Reading mutations in a minibinder against an FeS cluster biogenesis domain-containing protein

The binder covers a surface of its target, an FeS cluster biogenesis domain-containing protein, where a short helix of acidic and aromatic residues lies beside strands and glycine-rich loops.

Target sequence: MNIHVSKQAASFYKREMELPAGAILRLYVRVGGVGSGGFSVGIMREEELNNRYYIESGSLYFTVSEDDFWYLDGMTIDYDADLEMIVFQQPRFADLHHPLET

Starting binder, 93 residues: SMSAAGKELLKQLQESPMLEVLMILIKFLEENPEPIPEVLDALKEVAENLKKRGSLQRIIDYYVELMESGQYEEAKQHLETFKQILLEYKAAQ

Predicted structure:
């Protein structure tokens, strides 16, 4: 299990969610939110580090529960300044939202 | 009320490594494909008793939503898609 969160993405989350240094963000799999049967990345703030896996990026912690590893393992979370949005890159999937479609 | 099968499912889900947990869930749902209200209620209770919100809880919740809305073919396809993703992830380990 390994994810990468760029410093630019971490700065975006810290600013947009008004987070203090040391805040904990959990990345998780959303189900059904992207058309019928699709998957996507969700994010939520947690008060404690309850998962074994986490990384630090910028002044934030990013954690993933083990039952989400199948989707998040190998993912890069970055910030696109031109689009002013977070972008997700997962080399394991041709389509992030429908990972088994060719 | 939760069936004996539902109680055993919850126990196995809480005691097993996470990939086994996901495969156990899929096997249970393949063996219980009918929209039996007692089974759907048991799945809701299993999801509520899991300590963490992650793919497992969300997959159970979405499957129940599809079954309760009569979307049986979509529910079956959802399980098959998830099964294939897990098999590919396991092979990449």
């Amino acid at each position: 299990m390994n994810i990468h969160v760029s410093k630019q993405a971490a700065s975006f989350y810290k600013r947009e969610m008004e987070l203090p240094a040391g805040a904990i963000l959990r990345l998780y799999v959303r189900v059904g939110g992207v058309g019928s049967g699709g998957f996507s990345v969700g994010i939520m703030r947690e008060e404690e580090l309850n998962n074994r896996y986490y990384i630090e990026s910028g002044s934030l912690y990013f954690t993933v529960s083990e039952d989400d590893f199948w989707y998040l393992d190998g993912m890069t979370i970055d910030y696109d300044a031109d689009l002013e949005m977070i972008v997700f890159q997962q080399p394991r999937f041709a389509d992030l939202h429908h990972p088994l479609e060719t | 009320s939760m069936s004996a099968a539902g109680k055993e499912l919850l126990k196995q889900l809480q005691e097993s490594p996470m990939l086994e947990v996901l495969m156990i869930l899929i096997k249970f749902l393949e063996e219980n494909p009918e929209p039996i209200p007692e089974v759907l209620d048991a799945l809701k209770e299993v999801a509520e008793n899991l300590k963490k919100r992650g793919s497992l809880q969300r997959i159970i919740d979405y499957y129940v939503e599809l079954m309760e809305s009569g979307q049986y073919e979509e529910a079956k396809q959802h399980l098959e898609t998830f099964k294939q993703i897990l098999l590919e992830y396991k092979a990449a380990q």

All structures and binding changes here are computed predictions, not experimental observations. Each mutant is made from, and compared with, the best design so far, called the parent sequence.

K76R+Y89A is predicted to come out far behind the parent sequence. Binder Y89, on helix 5, rests against target F69, W70, D73 and R92, whereas binder K76 has no lasting contact. The mutant cannot be placed reliably. Losing the aromatic ring is the likelier cause, although the pair does not isolate it.

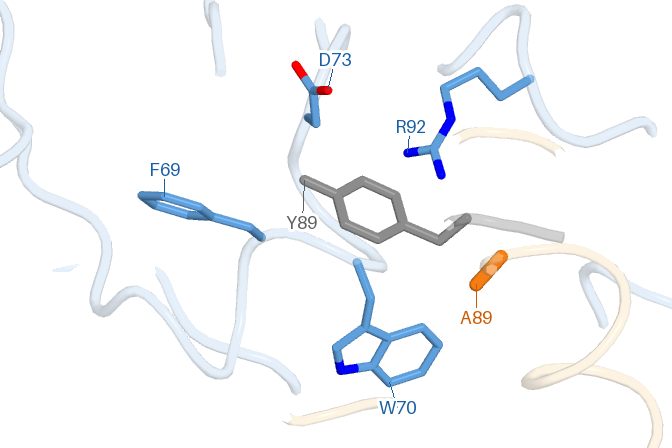
Y89A near target F69, W70, D73 and R92, with the old side chain gray, the new one orange and target residues blue. Dashes in these pictures mark polar contacts in a single prediction; the text goes by what most predictions agree on, which may be fewer bonds.

The L56H+F82V mutant is about equal to the parent sequence in predicted binding, and is not kept. Binder position 56 trades a backbone hydrogen bond to target D67 for packing against it. At binder position 82, valine keeps the contact with target W70 and adds F39, while binder I85 loses target F39 and L100. The gains and losses may cancel.

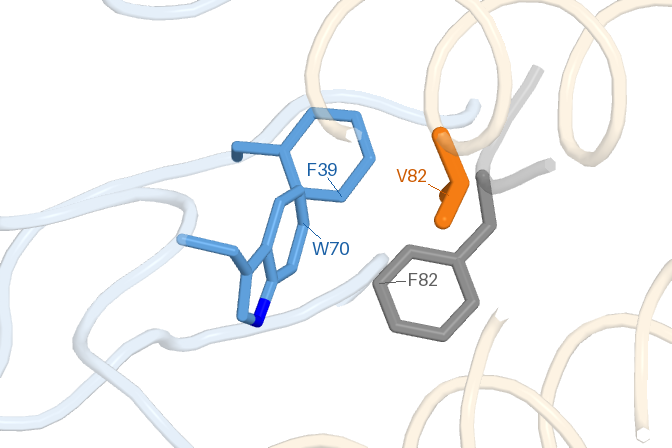
F82V beside target F39 and W70.

Per the model, binding after S55H moves downward. Binder S55, near the start of helix 4, hydrogen bonds with target D67, D68 and W70. Histidine leaves the binding arrangement uncertain, plausibly because its ring cannot fit where the small hydroxyl does.

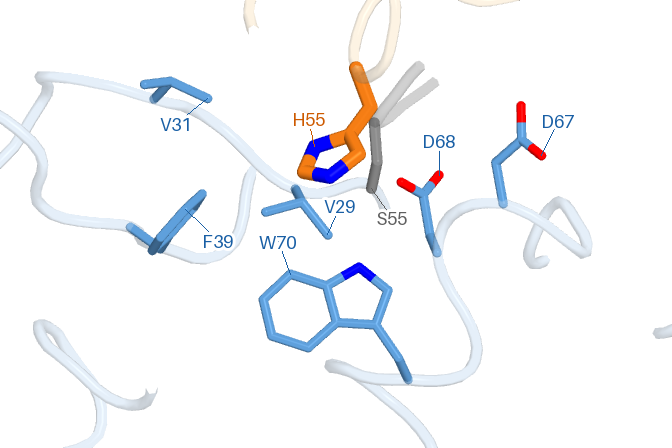
S55H among target V29, V31, F39, D67, D68 and W70.

If we introduce S55I+Y89R, we can expect much looser binding. Isoleucine cannot make serine's side-chain hydrogen bonds, and arginine puts a positive charge where tyrosine lay against target W70 and R92. No dependable complex emerges, and either mutation could be responsible.

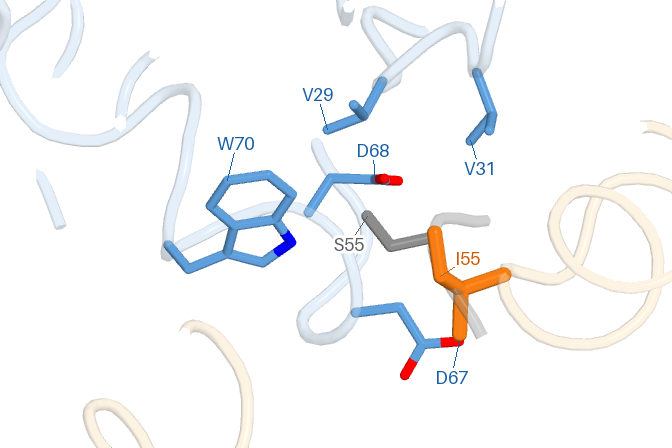
S55I among target V29, V31, D67, D68 and W70.

E88F+Y89Q is expected to fall far behind the parent sequence. Binder E88 touches target L100 before the change, but the mutant's contacts are uncertain. Each mutant so far that replaces binder Y89 fares badly, suggesting that its ring matters, though it is never changed alone.

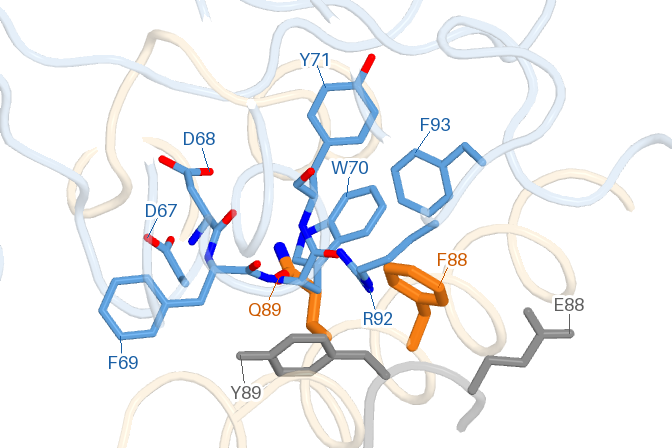
E88F+Y89Q laid onto the parent's pose, with target D67, D68, F69, W70, Y71, R92 and F93.

The I59V+E88A mutant is a stronger predicted binder and becomes the parent sequence. Binder I59 only grazes target V31, whereas the smaller valine sits against target F39 and W70. Binder position 88 moves from target L100 to R92. The whole binder shifts, losing the hydrogen bonds from its S55 to target D68 and gaining one from its H78 to the backbone of target G37. A shorter side chain may let helix 4 settle against the aromatic patch, but neither mutation can be credited alone.

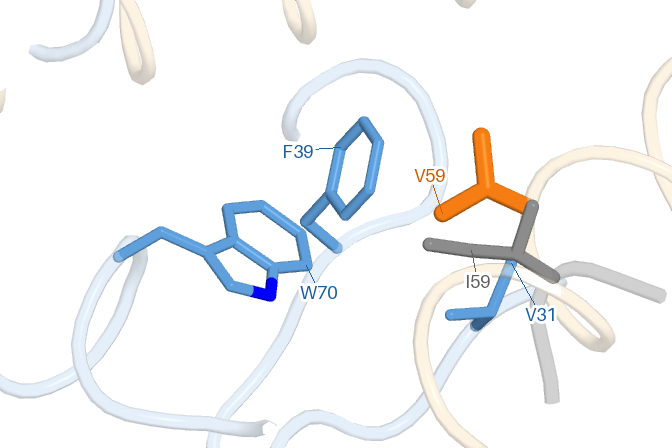
I59V with target V31, F39 and W70.

Modelled binding drops sharply after R58H. In the new parent sequence, binder R58 forms a salt bridge with target D68, hydrogen bonds to the backbone of target V29 and lies along V31. Histidine is shorter and mostly uncharged, so it probably cannot span these partners. The mutant has no trustworthy placement.

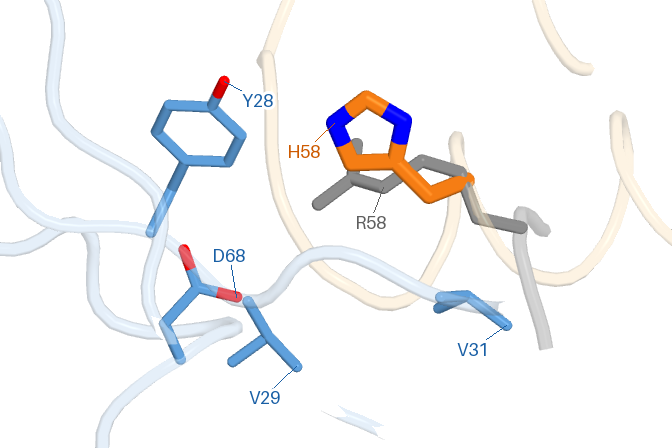
R58H with target Y28, V29, V31 and D68.

With I85Q, we can expect looser binding. Binder I85 nestles among target F39, W70, Y71 and F93, while glutamine only brushes target F93, P99 and L100. A polar amide seems poorly suited to this aromatic hollow, where a branched hydrocarbon can be buried without giving up hydrogen bonds to water.

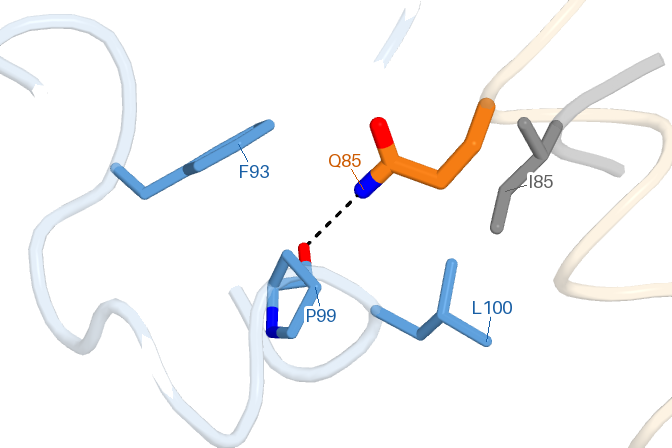
I85Q, with the old binder laid onto the new pose, near target F93, P99 and L100.

S55L is computed to finish far behind the parent sequence. Serine's hydrogen bonds to target D67 and W70 give way to simple contact with D67. The binder shifts, pulling its R58 off target V31 and its V59 off target F39. Together with the histidine and isoleucine mutants, this suggests a site that needs a small polar side chain.

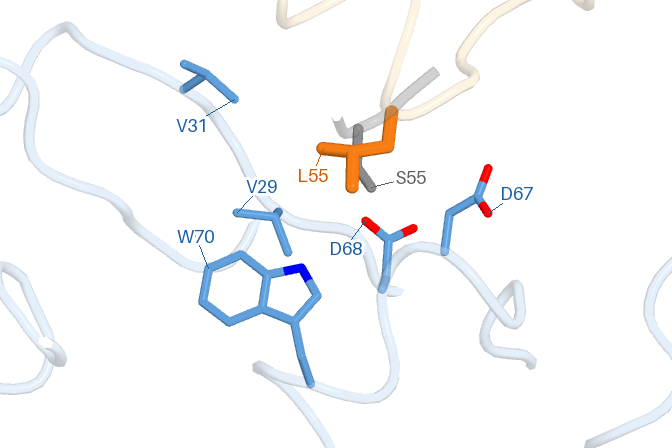
S55L among target V29, V31, D67, D68 and W70.

The G54K mutant is predicted to be a much weaker binder. Binder G54 makes only glancing contact with target D67, and the lysine version cannot be positioned with confidence, so contacts explain little. The start of helix 4 may need glycine's small size or backbone freedom.

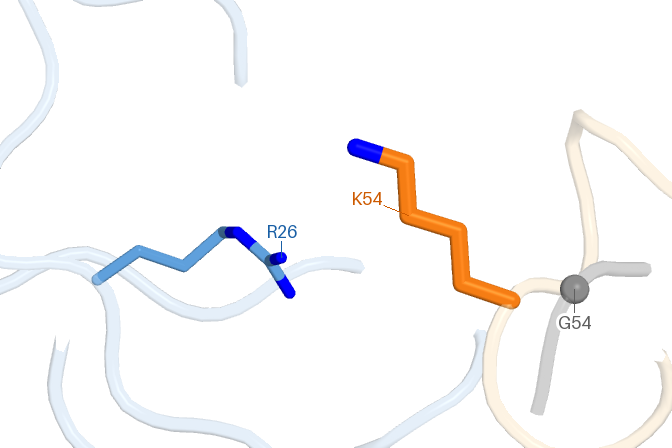
G54K near target R26.

Per the model, binding after K52R+F82L moves steeply downward. Binder K52 skims target D67 from a loop, and binder F82 presses against target F39 and W70. The mutant's contacts are unresolved. Losing the ring may hurt, but valine was tolerated there alongside L56H in an earlier parent, so the cause remains open.

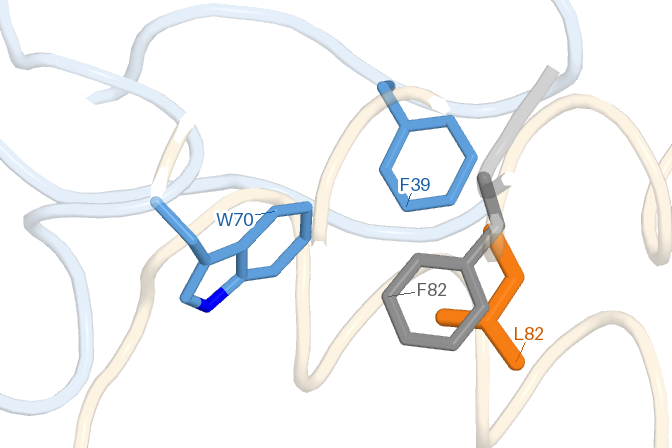
F82L laid onto the parent's pose, with target F39 and W70.

If we introduce R58D, the prediction is far looser binding, with no settled complex. A short, negative side chain replaces the arginine that paired with target D68 and reached V29 and V31. As with histidine, lost reach and positive charge are the likely problem, and repulsion from target D68 may add to it.

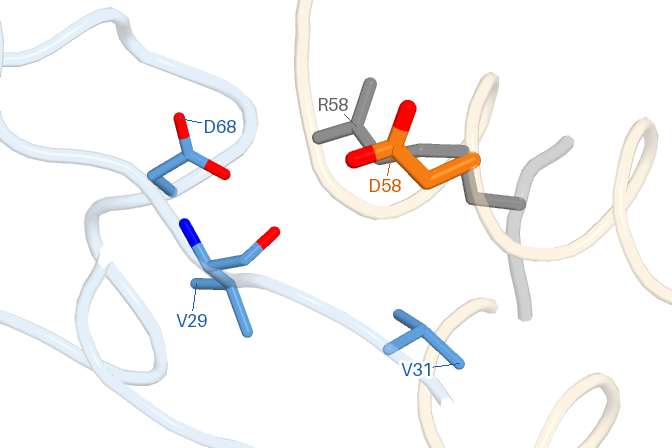
R58D with target V29, V31 and D68.

L22P is predicted to come out ahead of the parent sequence and is carried forward. Binder L22, on helix 2, touches target W70, while proline makes no persistent contact. Elsewhere, binder Y89 replaces binder A92 against target R92, and binder M18 loses target D67. These changes do not clearly explain the gain, though proline may reshape the local backbone.

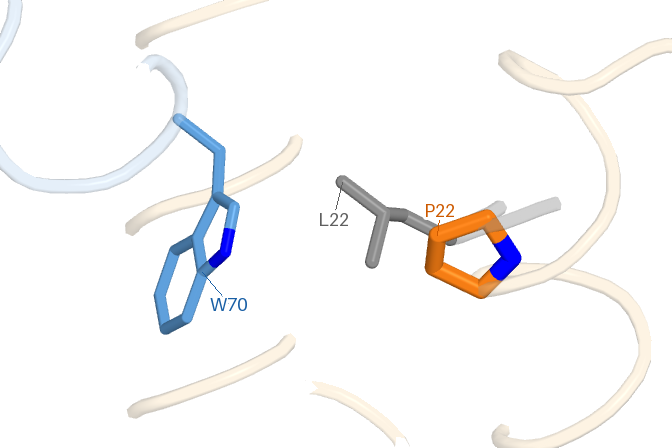
L22P near target W70.

The L86V mutant is a stronger binder in the model and becomes the parent sequence. Both side chains lean on target W70 from helix 5, so the contacts offer no explanation. The more compact valine may simply fit better beside the ring.

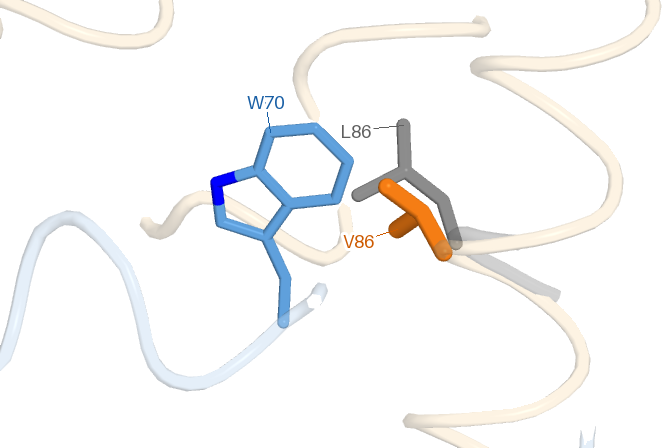
L86V beside target W70.

Computed binding moves upward after V21A+A88T, and both mutations are kept. Binder position 21 has no regular target contact in either form. At binder position 88, threonine preserves the contact with target R92 and adds a hydrogen bond to it, while binder P22 now meets target W70. The new bond is a plausible contributor, but an indirect effect of V21A cannot be excluded.

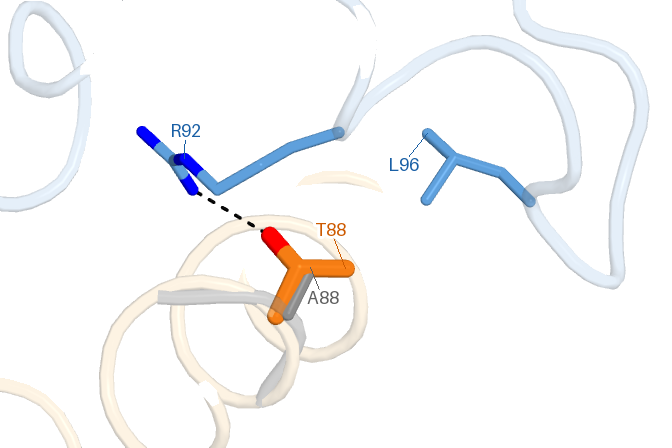
A88T with target R92 and L96.

With I36K, we can expect roughly steady binding, so the parent sequence stays. Neither side chain engages the target from this binder loop, which fits the outcome. Contacts gained elsewhere, including a hydrogen bond from binder Q93 to target D73, bring no clear benefit.

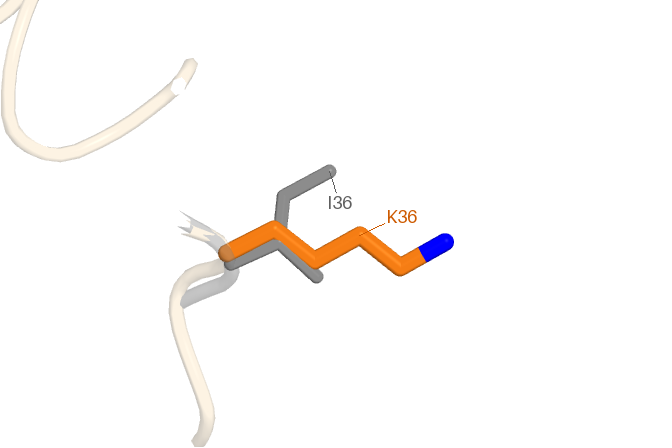
I36K, with no target residue close enough to be drawn.

V59L is predicted to fall behind the parent sequence. Valine sits against target W70, whereas leucine meets target V31 instead. Binder P22 also loses target W70, and binder S55 loses a hydrogen bond to target D67. Like the original isoleucine, leucine is larger than valine and ends up near target V31, suggesting limited room beside the tryptophan.

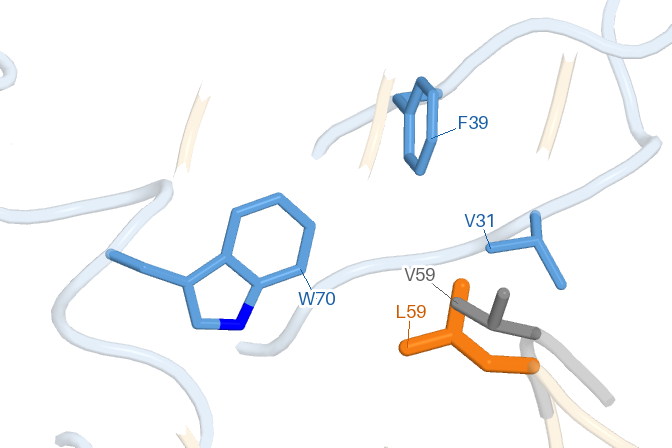
V59L with target V31, F39 and W70.

The best design overall carries V21A+L22P+I59V+L86V+E88T relative to the start. It ranks far above the start in predicted binding, and its interface is modelled with confidence.

Final sequence: SMSAAGKELLKQLQESPMLEAPMILIKFLEENPEPIPEVLDALKEVAENLKKRGSLQRVIDYYVELMESGQYEEAKQHLETFKQIVLTYKAAQ

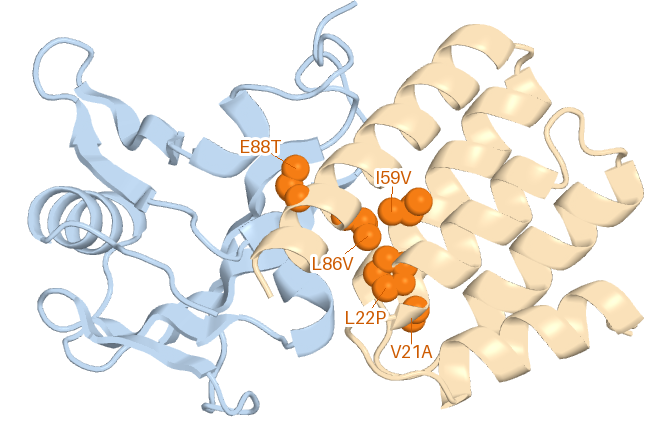
The whole final complex, with the target pale blue, the binder pale orange and side chains that differ from the start as orange spheres.

The predictions favor a binder whose helices 4 and 5 surround target W70. On helix 4, they favor glycine at 54, a small hydrogen-bonding serine at 55, a long, positive arginine at 58 facing target D68, and a compact valine at 59. On helix 5, they favor hydrophobic isoleucine at 85 in the target's aromatic hollow and valine at 86. Aromatic rings at binder positions 82 and 89, and a threonine at 88 bonding to target R92, also appear useful, though that evidence comes from paired mutations. Proline is preferred to leucine at binder position 22, for unclear reasons. The changes to avoid in the binder are added bulk at 54, 55 or 59, a short or acidic residue at 58, a polar one at 85, and probably loss of the ring at 89.